Recognition of a DUF2171 domain-containing protein by a nanobody

The target was a DUF2171 domain-containing protein from a Chloroflexota bacterium, or possibly one domain of it.

Target sequence: MTDAPNEHAPEARADGSPRVGATLAGAGGRRIGRVDAVFADYLLVRTAGLLPVDLYVPRVEVAGEGDRLAVEIGPDEAYARWHRPLKRAPHD

Starting nanobody: QVQLVESGGGLVQPGRSLRLSCAASGYIFNINSRAWYRQAPGKQRELVASIWPLGTINYADSVKGRFTISRDNGKNTVYLQMNSLKPEDTAVYYCNVPLTSYWGQGTQVTVSS

Structure prediction before any mutation:
């Protein structure tokens, strides 16, 4: 017994949730950072480089799925918009 | 699971207008990006227009100034307004969520006398 299939492809095997460890790309394909955690309303993204910072990236601004994630702004603008001056406590 | 349904295609004379709709139902992580592609017989599928969550919009050079992509807040629906249609615009138009495998089934647009 088969349920009536969805007439329109494609069918996704998952809801497309971002994965921890995924690279977040920005404008021009420039790397912004890597996903450290996925929360209900935002991604916690750690930037690369000598002085890594945490960015709080709103989930609604992220395109893509799984390991292929992008936002439409570049790294400097991402820092300006999504860097918070205070970090959470490690045991939060 | 996401379904994308295109509508609004048809047969029109050159110089006329059509408005395509792409309604999304179901859930994916972020459905605020949408793109229109088209494919004419014997040709490769090409990007026509895309709209991104912060409002960035891209157009193919061949449609700039004639086509407008827009989004309706709260309806998960993206539109493509196609003005000054030419026979070269004849194609099946597909809706897509960028960077994903989610595609609609397509709607035919035919521009002919």
């Amino acid at each position: 017994m088969t349920d009536a299939p969805n007439e329109h492809a494609p069918e996704a095997r998952a809801d497309g949730s971002p994965r921890v460890g995924a690279t977040l790309a920005g404008a021009g394909g420039r790397r912004i950072g890597r996903v450290d955690a996925v929360f209900a309303d935002y991604l916690l993204v750690r930037t690369a480089g000598l002085l890594p910072v945490d960015l709080y990236v709103p989930r609604v601004e992220v395109a893509g799925e799984g390991d292929r994630l992008a936002v439409e702004i570049g790294p400097d603008e991402a820092y300006a918009r999504w860097h918070r001056p205070l970090k959470r406590a490690p045991h939060d | 699971q996401v379904q994308l349904v295109e509508s609004g295609g048809g047969l029109v004379q050159p110089g006329r207008s059509l408005r395509l709709s792409c309604a999304a139902s179901g859930y994916i992580f972020n459905i605020n990006s949408r793109a229109w592609y088209r494919q004419a017989p014997g040709k490769q599928r090409e990007l026509v227009a895309s709209i991104w969550p912060l409002g960035t919009i891209n157009y193919a050079d061949s449609v700039k100034g004639r086509f407008t992509i827009s989004r309706d807040n709260g309806k998960n629906t993206v539109y493509l307004q196609m003005n000054s249609l030419k026979p070269e615009d004849t194609a099946v138009y597909y809706c897509n969520v960028p960077l994903t495998s989610y595609w609609g089934q397509g709607t035919q647009v035919t521009v002919s006398s």

The site centred on target residues R59 to E65, which ran from a short helix into a loop, together with nearby E72. It offered acidic side chains, accessible backbone and small nonpolar surfaces. In the starting nanobody, CDR1 lay against target D15, P18, R59, V60 and V62, CDR2 against E61, A63 and E72, and CDR3 mainly against A63 to E65.

All structures and binding outcomes described here were computed predictions, not measurements. Each design was compared with the best so far, called the parent sequence. Residues are numbered sequentially along each chain, not by an antibody scheme.

Design 1. With P53->A, the binder was predicted to hold the target less firmly. In the parent sequence, this CDR2 proline rested against target E61, whereas the alanine variant could not be placed reliably. Proline supplies a nonpolar ring and restrains the backbone, and either property may have mattered in this sequence.

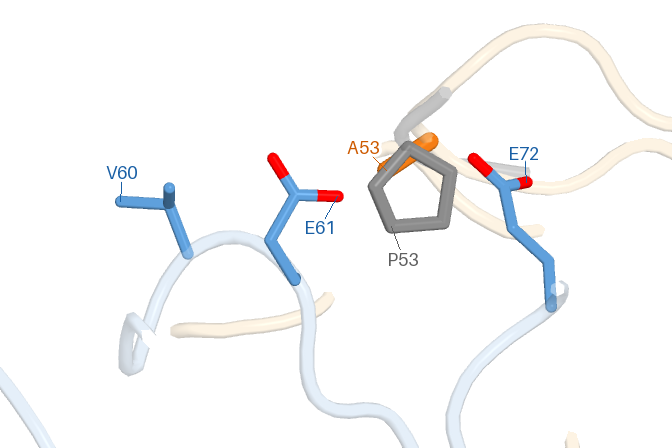
P53->A beside target V60, E61 and E72, with the old side chain gray, the new one orange and target residues blue. In every panel, a dashed line is a polar contact in that particular model; the description keeps to bonds found in a majority of the models.

Design 2. When P53->S was assessed, the binder underperformed the parent sequence in the prediction. A small polar side chain replaced the ring that had met target E61, and no dependable arrangement of the complex emerged. The hydroxyl apparently did not make up for the proline.

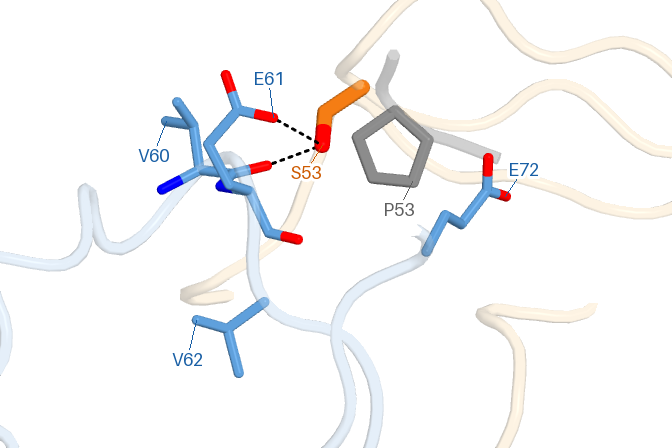
P53->S with target V60, E61, V62 and E72.

Design 3. The N30->Q mutant showed diminished predicted binding. In CDR1, N30 had lain against target V62 and hydrogen-bonded to its backbone. Glutamine carries the same amide one methylene farther out, which may have spoiled the geometry, although the variant's placement was too uncertain to show this.

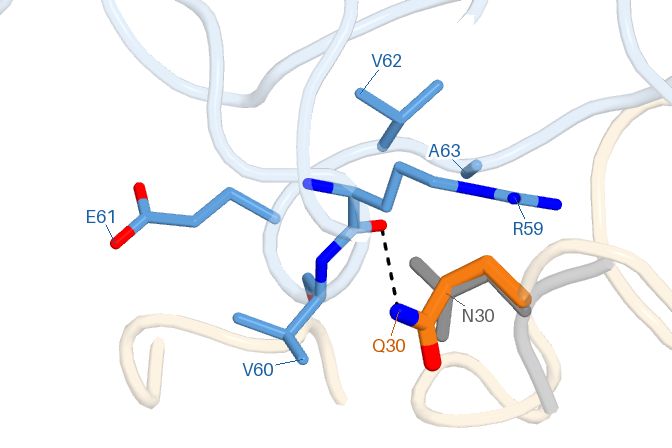
N30->Q with target residues R59 to A63.

Design 4. With F29->I, the modelled association seemed to hold, and the parent sequence was retained. In CDR1, F29 had touched target P18, R59 and V62 and shared a main-chain hydrogen bond with D15. Isoleucine kept only the packing against P18 and R59, suggesting that the aromatic ring was dispensable.

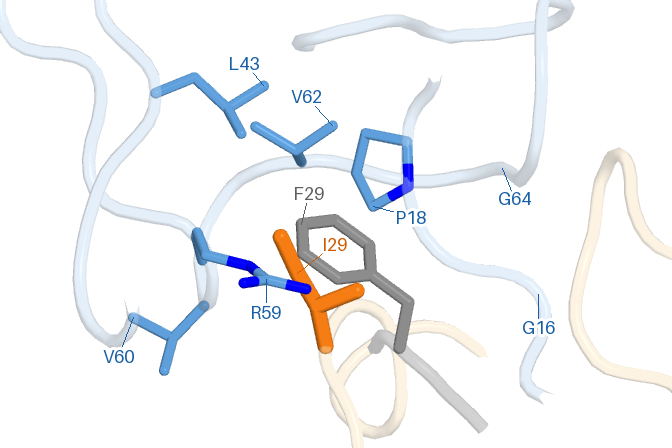
F29->I among target residues including P18, R59 and V62.

Design 5. Should N30->Y be made, the prediction ran, recognition of the target would deteriorate. A bulky phenol replaced the amide that had bonded to the backbone of target V62, and the binder found no well-defined position. Together with the glutamine result, this suggested a preference for a short polar side chain.

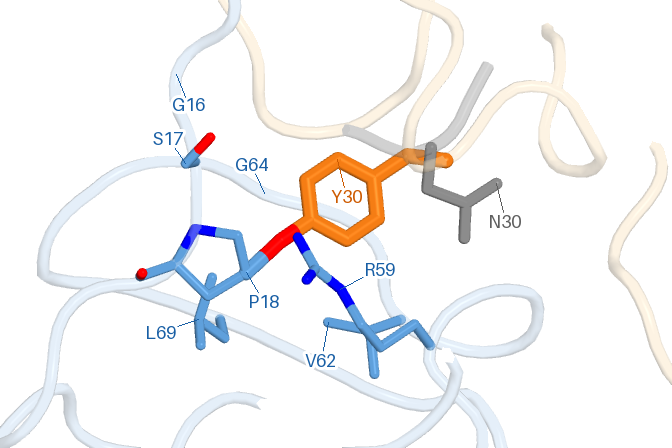
N30->Y among target residues including P18, R59, V62 and G64.

Design 6. With L99->S, the binder was expected to grip the target less firmly. This CDR3 leucine had covered target A63 and G64, small residues that allow a nonpolar group to approach closely. The serine variant gave no trustworthy complex, plausibly because it was too short and polar to provide that cover.

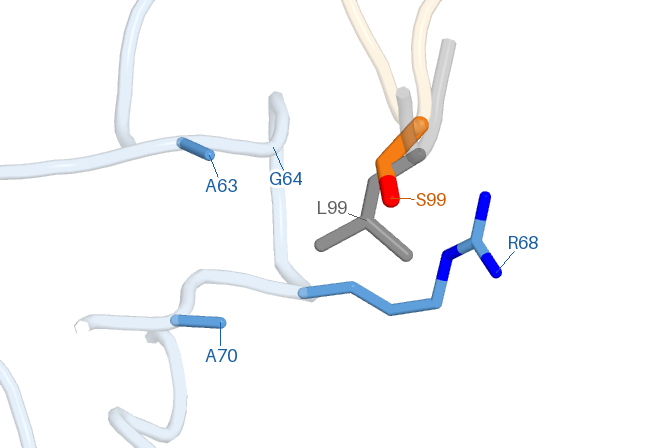
L99->S with target A63, G64, R68 and A70.

Design 7. On assessment of P98->L, the binder was predicted to outperform the parent sequence by a wide margin, and it became the new parent. In CDR3, P98 had only grazed target G64. Leucine lay against target A63 and formed a backbone-to-backbone hydrogen bond with G64. Proline lacks an amide hydrogen and restricts the main chain, so its replacement probably allowed this pairing. Elsewhere, binder W52 gained contact with target V71, while N30 lost its packing against target V62, N32 its bond to the target V60 backbone, and L99 its contact with target A63.

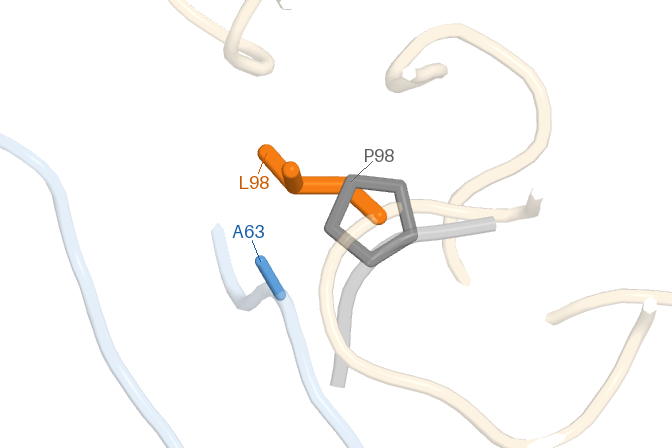
P98->L beside target A63, with the old binder laid onto the new pose.

Design 8. In the G55->L mutant, computed binding was diminished. The backbone of this CDR2 glycine had hydrogen-bonded to target E72, which leucine merely brushed, and binder N30 lost its bond to the target V62 backbone. A branched nonpolar residue may have been poorly suited to a loop shape that glycine adopted easily.

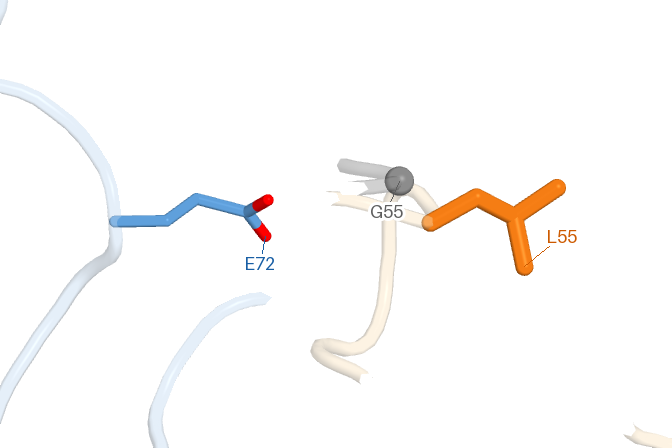
G55->L beside target E72.

Design 9. With S101->N, the predicted association appeared unchanged, and the edit was not kept. In CDR3, S101 had hydrogen-bonded to target E65 through both backbone and side chain. Asparagine preserved only the backbone bond, so the hydroxyl seemed to contribute little.

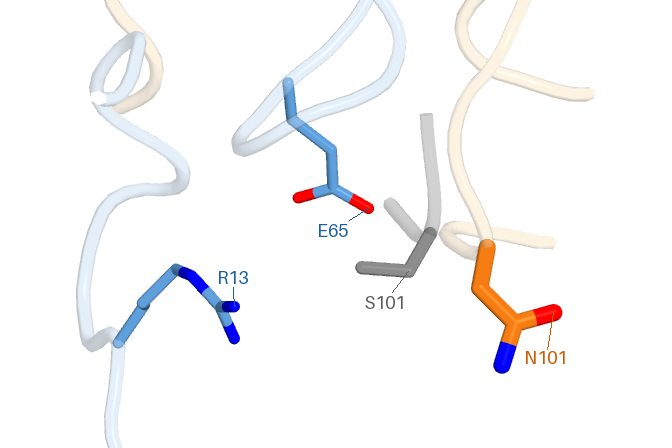
S101->N with target R13 and E65.

Design 10. Were Y27->A made, recognition was expected to continue essentially unaltered, so the parent sequence stood. By this stage the CDR1 tyrosine only skimmed target R59, and alanine made similarly faint contact with target A14 and D15. The ring apparently had little work to do at this edge of the interface.

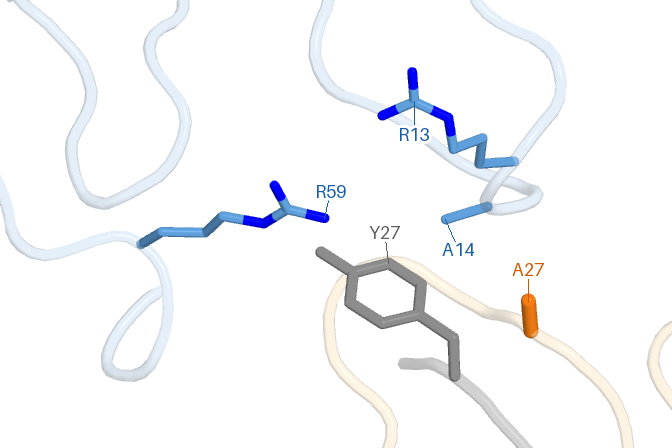
Y27->A with target R13, A14 and R59.

Design 11. With W52->K, the binder was predicted to hold the target far less firmly. The CDR2 tryptophan had spread across target A63, A70, V71 and E72, whereas the lysine variant could not be positioned with any assurance. Although its charge complemented E72, a narrow, flexible chain was probably no substitute for the broad face of the indole.

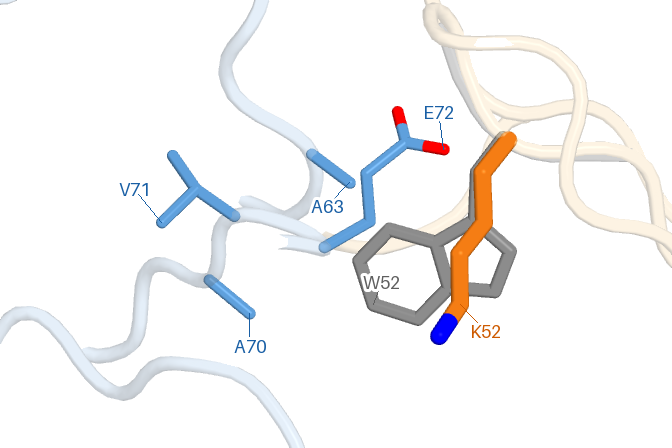
W52->K with target A63, A70, V71 and E72, the variant laid onto the earlier design's pose.

Design 12. Assessed with P53->R, the binder fell below the parent sequence in predicted binding. Arginine exchanged proline's packing against target E61 for a salt bridge to it, and also lay against target V60. These contacts did not explain the decline, though confining and desolvating a long charged side chain may have cost more than the ion pair returned.

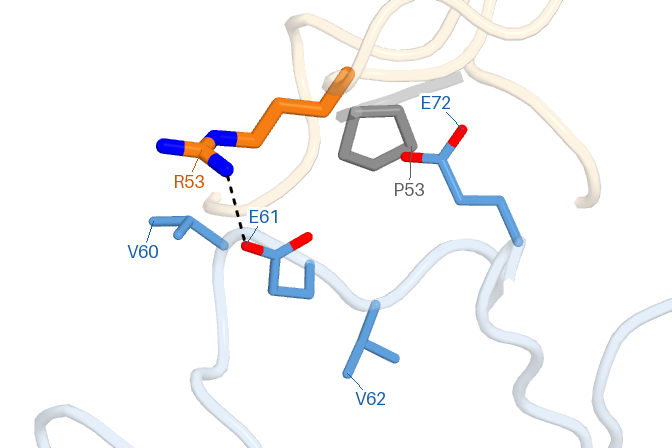
P53->R with target V60, E61, V62 and E72.

Design 13. The Y27->E mutant preserved computed binding and was not carried forward. Tyrosine had lightly touched target R59, but glutamate made no lasting contact despite its opposite charge. Binder N30 also lost its bond to the target V62 backbone, which suggested that this loss alone had not accounted for design 8.

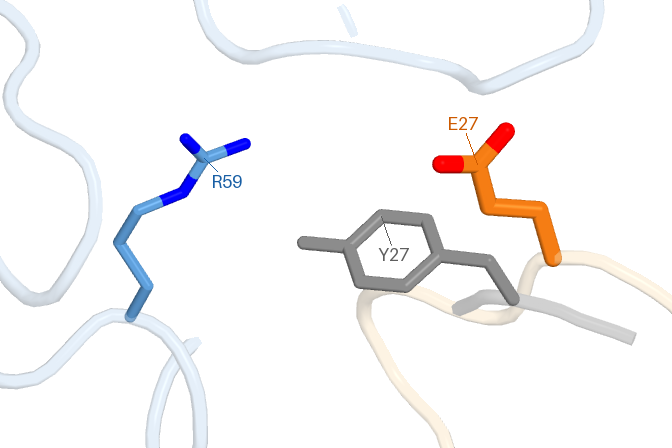
Y27->E beside target R59.

Design 14. With G55->N, the modelled association seemed to hold, leaving the parent sequence in place. Like leucine, asparagine gave up the backbone bond to target E72 and scarcely reached that residue, but here binder N30 regained packing against target V62. Asparagine adopts glycine-like backbone angles more readily than leucine does, which may explain why it was tolerated.

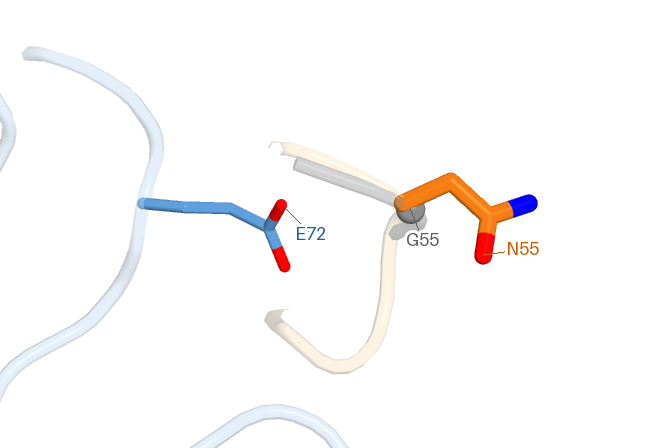
G55->N beside target E72.

Design 15. Should L54->Y be made, recognition was predicted to deteriorate. The CDR2 leucine had rested against both target E61 and E72. Tyrosine kept the E61 contact and the backbone bond to E72, but its packing shifted from E72 to target V60. The rigid ring perhaps fitted less well against the aliphatic stems of the glutamates.

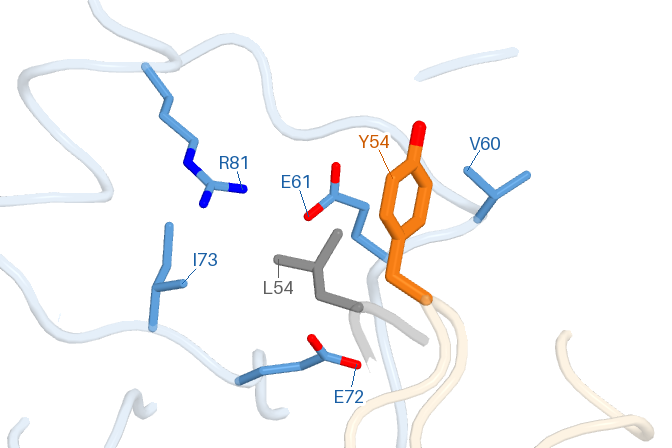
L54->Y with target V60, E61, E72, I73 and R81.

Design 16. With F29->K, the binder was predicted to hold the target more firmly, and this became the parent sequence. Phenylalanine had lain against target P18, R59 and V62. Lysine kept the R59 contact, hydrogen-bonded to the backbone of target A40 and formed a salt bridge with D41, while binder L99 recovered its contact with target A63. The gain plausibly came from reaching polar partners that neither phenylalanine nor isoleucine could satisfy.

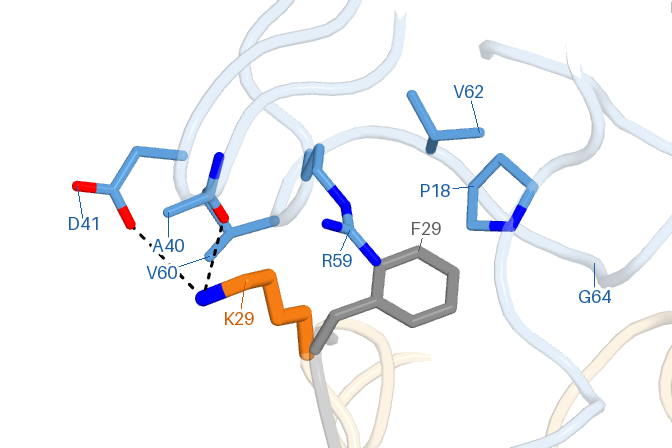
F29->K among target residues including P18, A40, D41 and R59.

Design 17. When P53->A was assessed in this background, the binder outperformed the parent sequence in the prediction and replaced it. Alanine maintained proline's packing against target E61 and added a backbone hydrogen bond to target E72, presumably through the amide hydrogen that proline lacks. The same edit had been unfavorable in design 1. Binder L98 and K29 may since have anchored the complex enough for a freer CDR2 to be useful, although their roles were not separated.

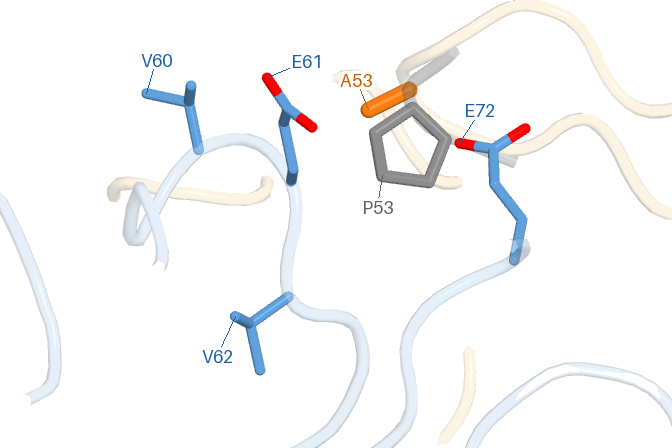
P53->A with target V60, E61, V62 and E72.

Design 18. In the T100->R mutant, predicted binding was greatly diminished. The CDR3 threonine had fitted against target G64 and E65. Arginine stayed against E65 and formed a salt bridge with it, but lost G64. The contacts alone hardly explained so large a decline, though a compact residue may have been needed so near the paired backbones.

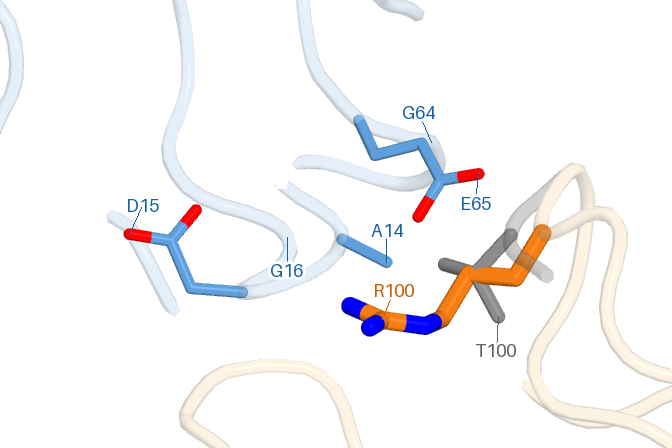
T100->R with target A14, D15, G16, G64 and E65.

Design 19. With L54->R, the computed association seemed to stay level, and the edit was not adopted. Unlike tyrosine, arginine retained leucine's packing against both target E61 and E72, along with the backbone bond to E72. A new salt bridge to E61 was perhaps offset by the nearby positive charge of target R81 and by binder A53 losing its contact with E61.

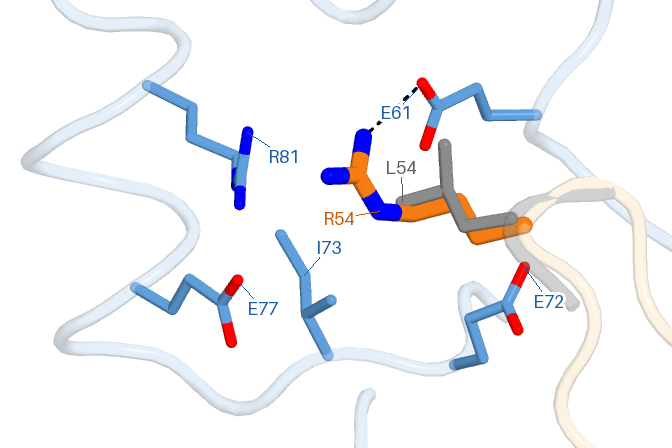
L54->R with target E61, E72, I73, E77 and R81.

The best sequence overall was design 17, which combined P98->L, F29->K and P53->A. It was predicted to bind far better than the starting nanobody, through a confidently modelled interface.

Final sequence: QVQLVESGGGLVQPGRSLRLSCAASGYIKNINSRAWYRQAPGKQRELVASIWALGTINYADSVKGRFTISRDNGKNTVYLQMNSLKPEDTAVYYCNVLLTSYWGQGTQVTVSS

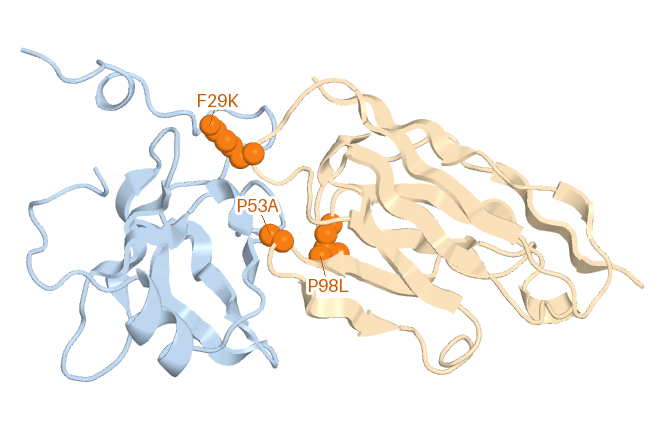
The whole final complex, with the target pale blue, the binder pale orange and the side chains that differ from the start as orange spheres.

The predictions favored a binder that combined backbone hydrogen bonds with close nonpolar packing. In CDR3, this meant a leucine at 98 to pair with target G64 and cover A63, a nonpolar L99 beside it, and a compact T100, with the backbone at 101 bonded to target E65. In CDR2, it meant the broad aromatic W52 over target A63 and A70 to E72, and a side chain at 54 able to lie against both target E61 and E72. The backbones of binder A53, L54 and T56 converged on target E72, although alanine at 53 was favored only once the other retained edits were present. In CDR1, the preference was for a lysine at 29 reaching target A40 and D41, and the short amide of N30 facing the target backbone. Binder position 27 was tolerant.

The predictions disfavored larger side chains at binder position 30, lysine at 52, serine at 53 or 99, tyrosine at 54 and leucine at 55. Nor did the acidic site reward positive charge in general: arginine formed salt bridges from positions 53, 54 and 100 without improving predicted binding at any of them. Added charge helped only at 29, where it reached new partners and replaced a ring that had appeared dispensable.